# A minibinder on the helical face of an archaeal HTH cro/C1-type protein

The binder covers a mostly helical surface of an archaeal HTH cro/C1-type domain-containing protein. Aromatic side chains lie at its center, with an acidic, glycine-rich loop on one side and basic residues on the other. All structures and binding outcomes here are computed, and none comes from an assay.

Target: MSASNSEDATTLIRRSLERELGLLEMKKRLTQEQIKEFERQYGMDSTEFIKRFEAGKLGDSQDCFEWWGLLRGLGAIEKEIKKARAVLFS

Starting binder, 87 residues: SITERFRKLLTKEERRIVRKALRAAEEAYREGASLEEMVERVEEVLEELPIATQQAISYMISEIVENSANAEEAKERIIELLKELLR

Computed backbone of the complex, before any changes:
């Protein structure tokens, strides 16, 4: 018995998206762990850090740019997770 | 600009990887690839970077895609971003 090509393609797309969602969630967790380490190390929450850094009120050290990159990357990851979930669970 | 502040801190190895990403973007552009294909090729190269650096540049790319009028403009601006990071 052959399955519908449309249903087979839909199933393949769903499984691919579920795999991608899992990878995104793992990357989110790793990113959050690294952010927490910066917060502990510098005694500043990330909300305050990003406001001061983007306003140019903190120095341009390697740690600051790494922290900023992680925060902006986390935002992008969360947007992608939201989109994937909207498709999978609509 | 955040881009100008960021490029001054790229290491020699990070600059090598960004240059590789620029070449991938330029080749995709020359081939007439879609915006989605160009971004995919660029992001694949950027995975060689330390995660914070990769995520910073990926954020800059996503901002370009979101704020460009069309795919052609976005492609050109991605190439310009990568060139600026290498100045």
């Amino acid at each position: 018995m052959s399955a519908s090509n449309s249903e087979d393609a839909t199933t393949l797309i769903r499984r691919s998206l579920e795999r991608e969602l899992g990878l995104l969630e793992m990357k989110k967790r790793l990113t959050q762990e690294q952010i927490k380490e910066f917060e502990r190390q510098y005694g500043m929450d990330s909300t305050e850090f990003i406001k001061r850094f983007e306003a140019g009120k903190l120095g341009d050290s390697q740690d600051c740019f790494e922290w900023w990159g992680l925060l902006r990357g986390l935002g992008a990851i969360e947007k992608e997770i939201k989109k994937a979930r909207a498709v999978l669970f609509s | 600009s955040i881009t100008e502040r960021f490029r001054k801190l790229l290491t020699k190895e990070e600059r090598r990887i960004v240059r590789k990403a620029l070449r991938a973007a330029e080749e995709a552009y020359r081939e007439g690839a879609s915006l989605e294909e160009m971004v995919e090729r660029v992001e694949e190269v950027l995975e060689e970077l330390p995660i914070a650096t990769q995520q910073a540049i990926s954020y800059m790319i996503s901002e370009i895609v979101e704020n460009s009028a069309n795919a052609e403009e976005a492609k050109e601006r991605i190439i310009e971003l990568l060139k600026e990071l290498l100045r």

Binder helix 1 lies against target F53, F65 and W68 and reaches loop residue D60. Helix 4 also covers W68 and extends to target K27, L70, R72 and K79. Each step is compared with the reference, the best design so far, which is initially the starting binder.

## Step 1: I51T

I51T replaces a helix 4 isoleucine that rests against target K27. Predicted binding is essentially unchanged, and the reference stays. The threonine leaves K27 and only grazes target L70, which suggests that the isoleucine's contact contributes little.

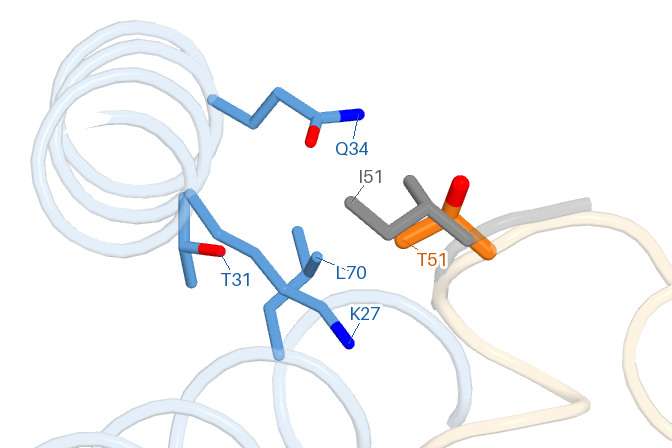
I51T near target K27, T31, Q34 and L70, with the old side chain in gray, the new one in orange and target residues in blue. These views use one predicted model apiece and draw its polar contacts as dashes; a bond that most other predictions lack is treated as absent in the text.

## Step 2: F6L

F6L changes a helix 1 residue whose ring leans on target F65. The variant performs about as well as the reference in silico and is not kept. Leucine still meets F65, although binder A52 loses target L70. An aliphatic side chain apparently serves here as well as a ring.

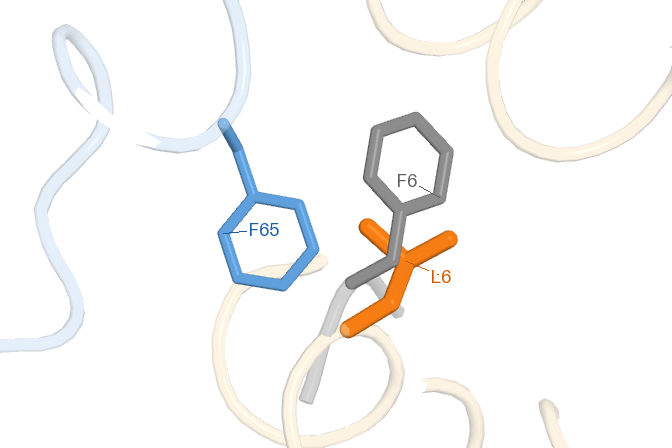
F6L beside target F65.

## Step 3: E66Y

Binder E66, on helix 4, forms a salt bridge with target K79. E66Y is predicted to weaken binding, so the glutamate stays. The neutral tyrosine finds no steady partner, probably giving up the charge pair for nothing in return.

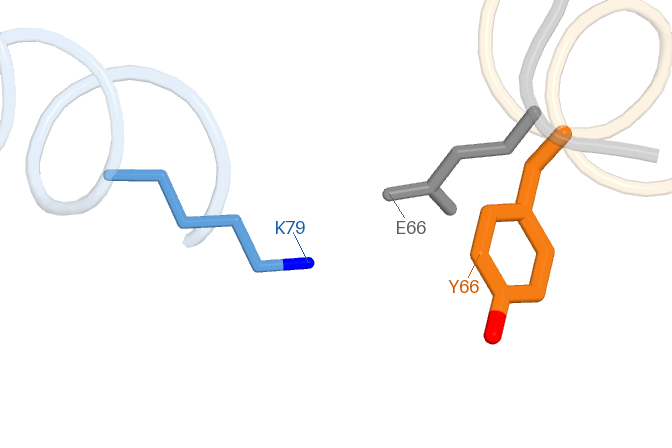
E66Y with target K79.

## Step 4: R5A

R5A truncates a helix 1 arginine that hydrogen-bonds to the backbone of target F53, forms a salt bridge with D60 and lies against F53, D60 and F65. Predicted binding is sharply reduced, and the change is dropped. The variant has no reliable placement on the target. A methyl group can supply neither the reach nor the polar bonds, so the arginine may be what anchors this helix.

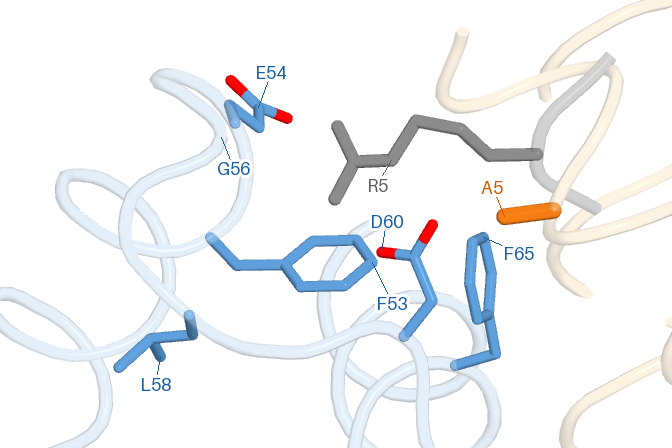
R5A laid onto the earlier design's pose, with target F53, E54, D60 and F65.

## Step 5: A56K

Binder A56, on helix 4, sits against target W68. A56K underperforms in silico and is set aside. The modelled complex is too uncertain to read contacts from, but a long, charged side chain plausibly lacks room where a methyl group met the indole ring.

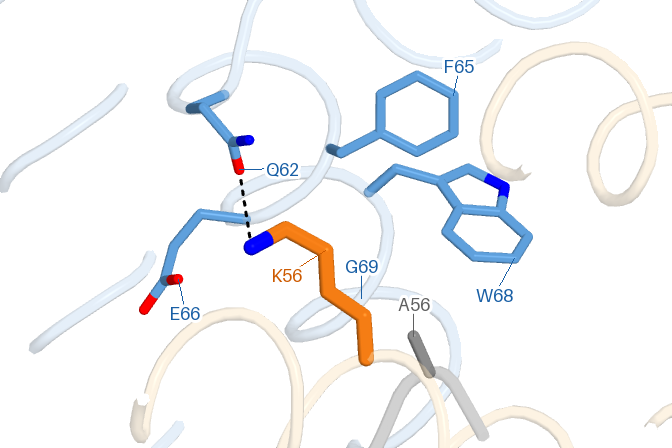
A56K among target F65, E66, W68 and G69.

## Step 6: I2M+M60L

I2M+M60L changes two binder residues that touch target W68, from helices 1 and 4 respectively. Predicted binding is improved, and the pair enters the reference.

Both new side chains keep W68. M2 also reaches target F53 and E54, while binder L9 picks up target D60. The longer, flexible methionine may cover the aromatic patch more fully, but neither change is tested alone, so the credit belongs to the pair.

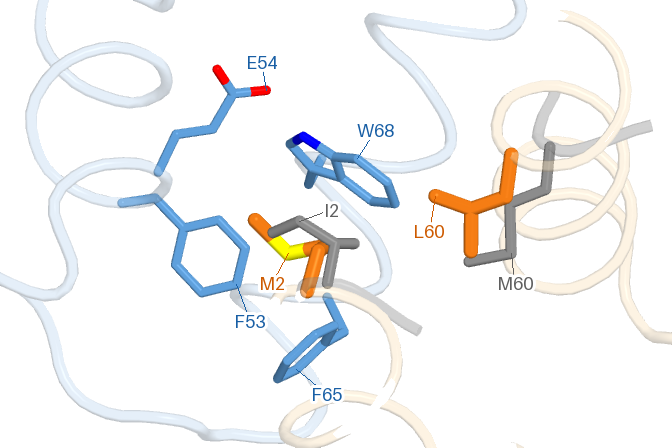
I2M+M60L with target F53, E54, F65 and W68.

## Step 7: F6L+Q55V

In the current reference, binder F6 contacts target F65, and Q55 on helix 4 lies against target G73. F6L+Q55V is predicted to weaken binding, and neither change is kept.

L6 holds on to F65, which binder M2 now also touches, while V55 only brushes target G69. F6L was neutral on the starting binder, so suspicion falls on valine, whose branching may fit poorly against the target helix. Its effect is not isolated, however.

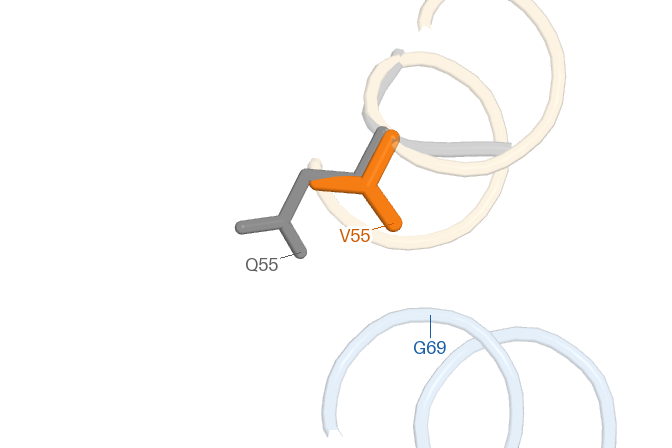
Q55V near target G69, with the old binder laid onto the new pose.

## Step 8: E44R

E44R reverses a charge on binder helix 3, at a position with no steady target contact. The change leaves predicted binding about where it was and is not adopted. Arginine finds no partner either, as expected away from the interface.

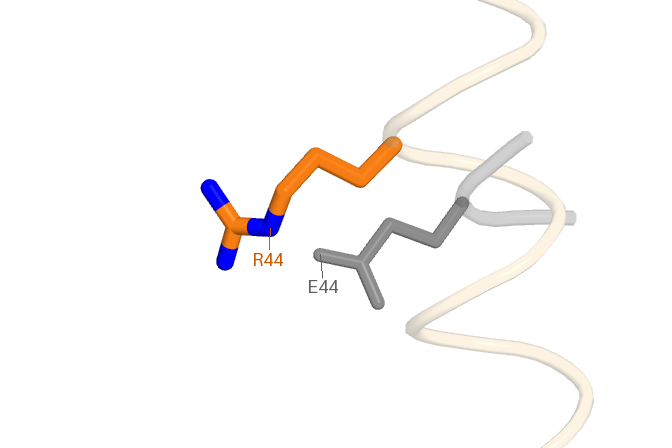
E44R, with no target residue close enough to draw.

## Step 9: I51L

I51L substitutes an isomer for the binder isoleucine lying against target K27. This variant outperforms the reference in silico and replaces it.

Leucine keeps K27 and adds target L70, and binder Q55 gains a hydrogen bond to target T31. Isoleucine and threonine, which performed alike, both branch at the beta carbon. Leucine branches one carbon farther out, which may let it span the lysine's aliphatic stem and L70.

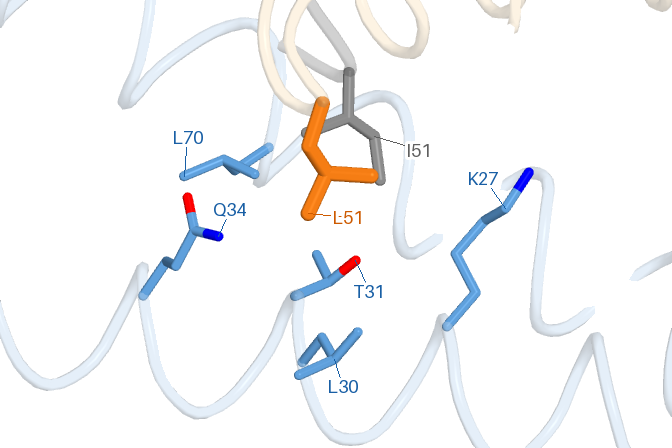
I51L among target K27, L30, T31, Q34 and L70.

## Step 10: F6Y+Y59F

F6Y+Y59F adds a hydroxyl to the binder ring touching target F65 and removes one from the helix 4 ring touching target W68 and R72. Predicted binding falls steeply, so both original residues stay.

The new rings keep the same partners, and the contacts do not explain the loss. Burying a hydroxyl at position 6 could be costly, as could losing one at 59, but this pair cannot distinguish the two.

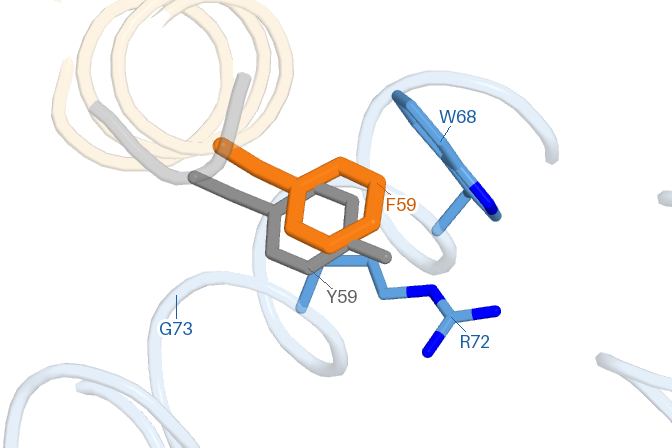
Y59F with target W68, R72 and G73.

## Step 11: R5K

R5K keeps the positive charge of the binder residue that contacts target F53, D60 and F65. The variant underperforms in silico, and arginine is retained.

Lysine preserves the salt bridge to D60 but loses F65 and F53, including the backbone hydrogen bond. Binder M2 also slips off target E54. Charge alone seems to do only part of the job, whereas arginine's broad guanidinium group can engage a carboxylate and a backbone carbonyl together.

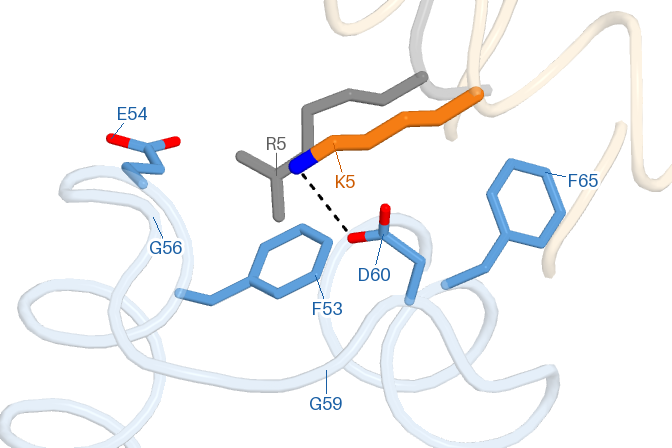
R5K with target F53, E54, D60 and F65.

## Step 12: L9Q

Binder L9, on helix 1, rests on target D60 and F65. L9Q is predicted to strengthen binding and is carried forward.

Glutamine maintains the F65 contact and hydrogen-bonds to the backbone of D60, while binder F6 gains target W68. The position lies where an aromatic patch meets a polar loop, which likely suits a side chain with a nonpolar stem and an amide tip.

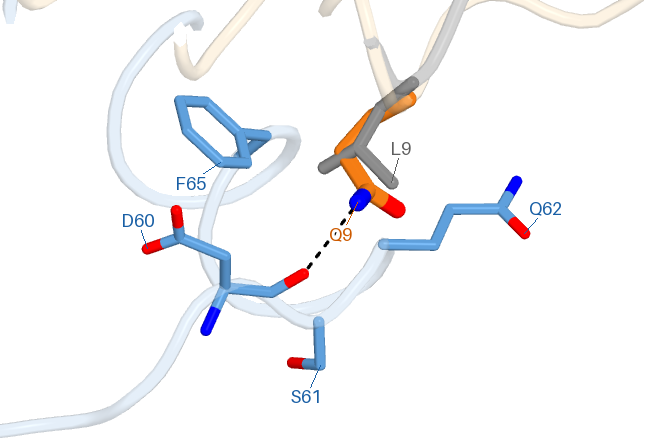
L9Q beside target D60, S61, Q62 and F65.

## Step 13: R5N

R5N puts a short amide in place of the binder arginine, which bonds to target D60 and the F53 backbone and leans on F65. Predicted binding is greatly reduced, and the reference stands.

As with alanine, no dependable binding position emerges. Asparagine is polar but uncharged, and probably too short to bridge these partners. Lysine's smaller penalty fits a need for both length and charge.

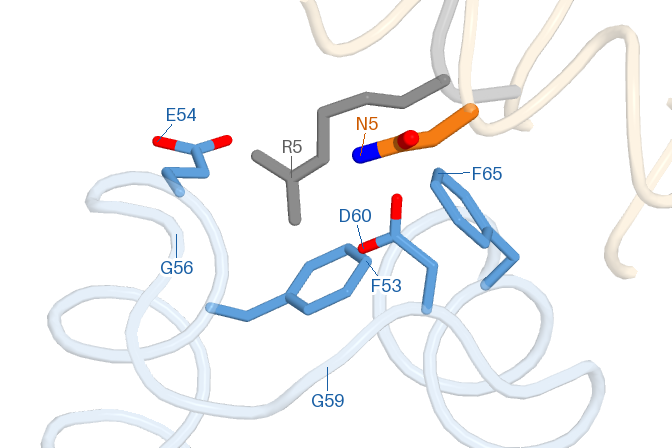
R5N laid onto the earlier design's pose, with target F53, E54, D60 and F65.

## Step 14: L60P+E66P

L60P+E66P puts two prolines into binder helix 4, where L60 touches target W68 and E66 pairs with target K79. The combination underperforms in silico and is discarded.

Neither proline holds a target contact. Binder F6 also loses W68, though R5 settles back against target F53. The lost salt bridge echoes E66Y, and proline, lacking a backbone NH, may distort the helix. The cost cannot be divided between the two changes.

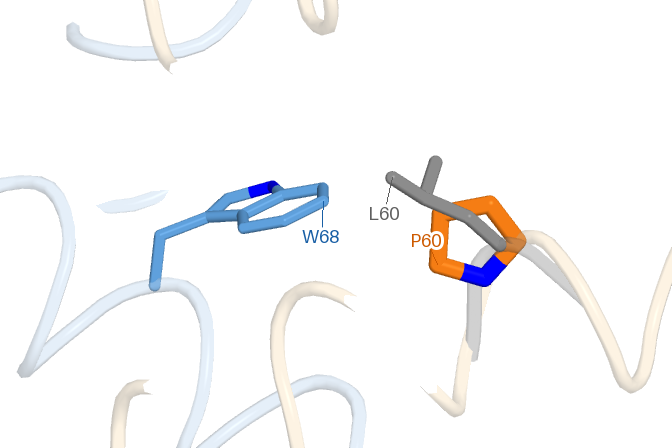
L60P beside target W68.

## Step 15: Q55G

Q55G removes a binder side chain that hydrogen-bonds to target T31 and lies against G73. Predicted binding is improved, and this variant becomes the reference.

Glycine makes only glancing contact with target G69, R72 and G73, and binder L60 loses W68, so the contacts alone do not explain the gain. One possibility is that a minimal residue lets the helices sit more comfortably together opposite the target's glycines. That would also fit the weaker prediction for the valine-containing pair.

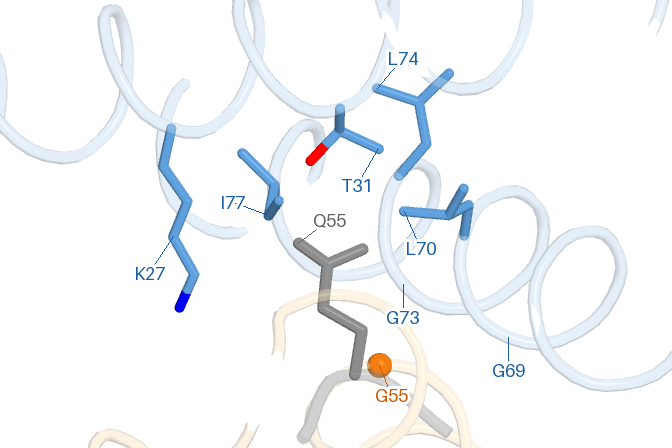
Q55G with target K27, T31, G69, L70 and G73.

## Step 16: E40R

E40R reverses the charge of a binder helix 3 glutamate that has no lasting contact with the target. Predicted binding is effectively unchanged, and the reference is kept. Like R44, the new arginine finds no partner, probably because the target is out of reach.

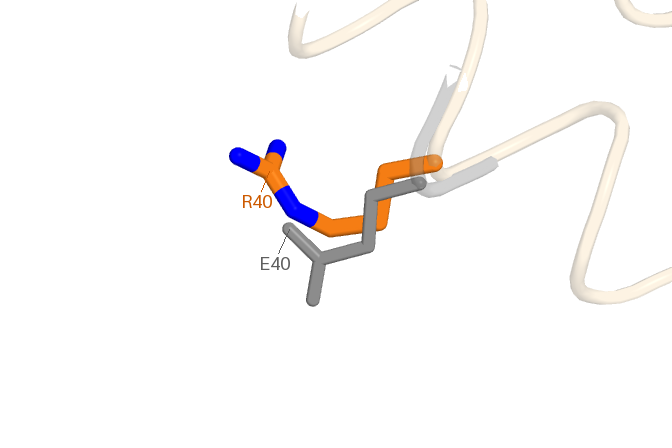
E40R, with no target residue near enough to show.

## The best design

The best design comes from step 15 and carries I2M+L9Q+I51L+Q55G+M60L. It far outperforms the starting binder in silico, and its interface is modelled with confidence. In this complex L51 lies against target K27 and L30, and binder E47 forms a salt bridge with K27.

Final binder: SMTERFRKQLTKEERRIVRKALRAAEEAYREGASLEEMVERVEEVLEELPLATQGAISYLISEIVENSANAEEAKERIIELLKELLR

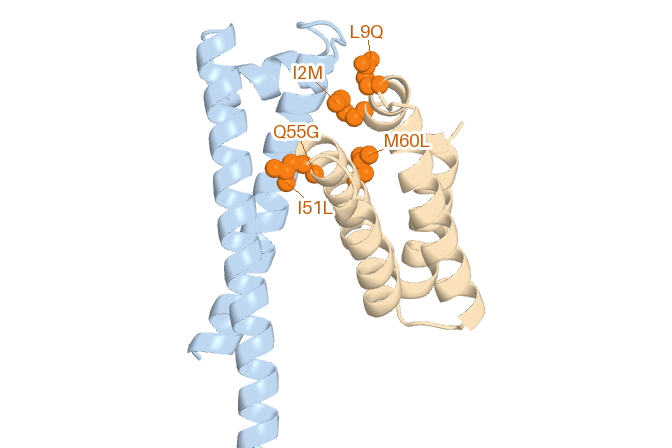
The whole final complex, with the target in pale blue, the binder in pale orange and side chains that differ from the start as orange spheres.

## What this target wants from a binder

On helix 1, the predictions most clearly favor arginine at position 5, joining target D60 to the F53 backbone. Glutamine at 9 suits the boundary between that loop and F65. Position 6 accepts phenylalanine or, on the starting binder, leucine. Methionine at 2 covers target F53, E54 and W68, though its benefit is seen only together with leucine at 60.

On helix 4, they favor leucine at 51, glycine at 55, a small residue such as alanine at 56 against target W68, and glutamate at 66 opposite target K79. Binder Y59 covers target W68 and R72 and is best left in place, although it is never changed alone. Binder A52 and Q54 also contact the target but are untested.

The predictions argue against shortening R5, putting lysine at 56 or giving up the salt bridge to K79. They also disfavor F6Y+Y59F, F6L+Q55V and the two prolines in helix 4, each judged as a pair. Charge reversals at binder positions 40 and 44 bring no predicted gain.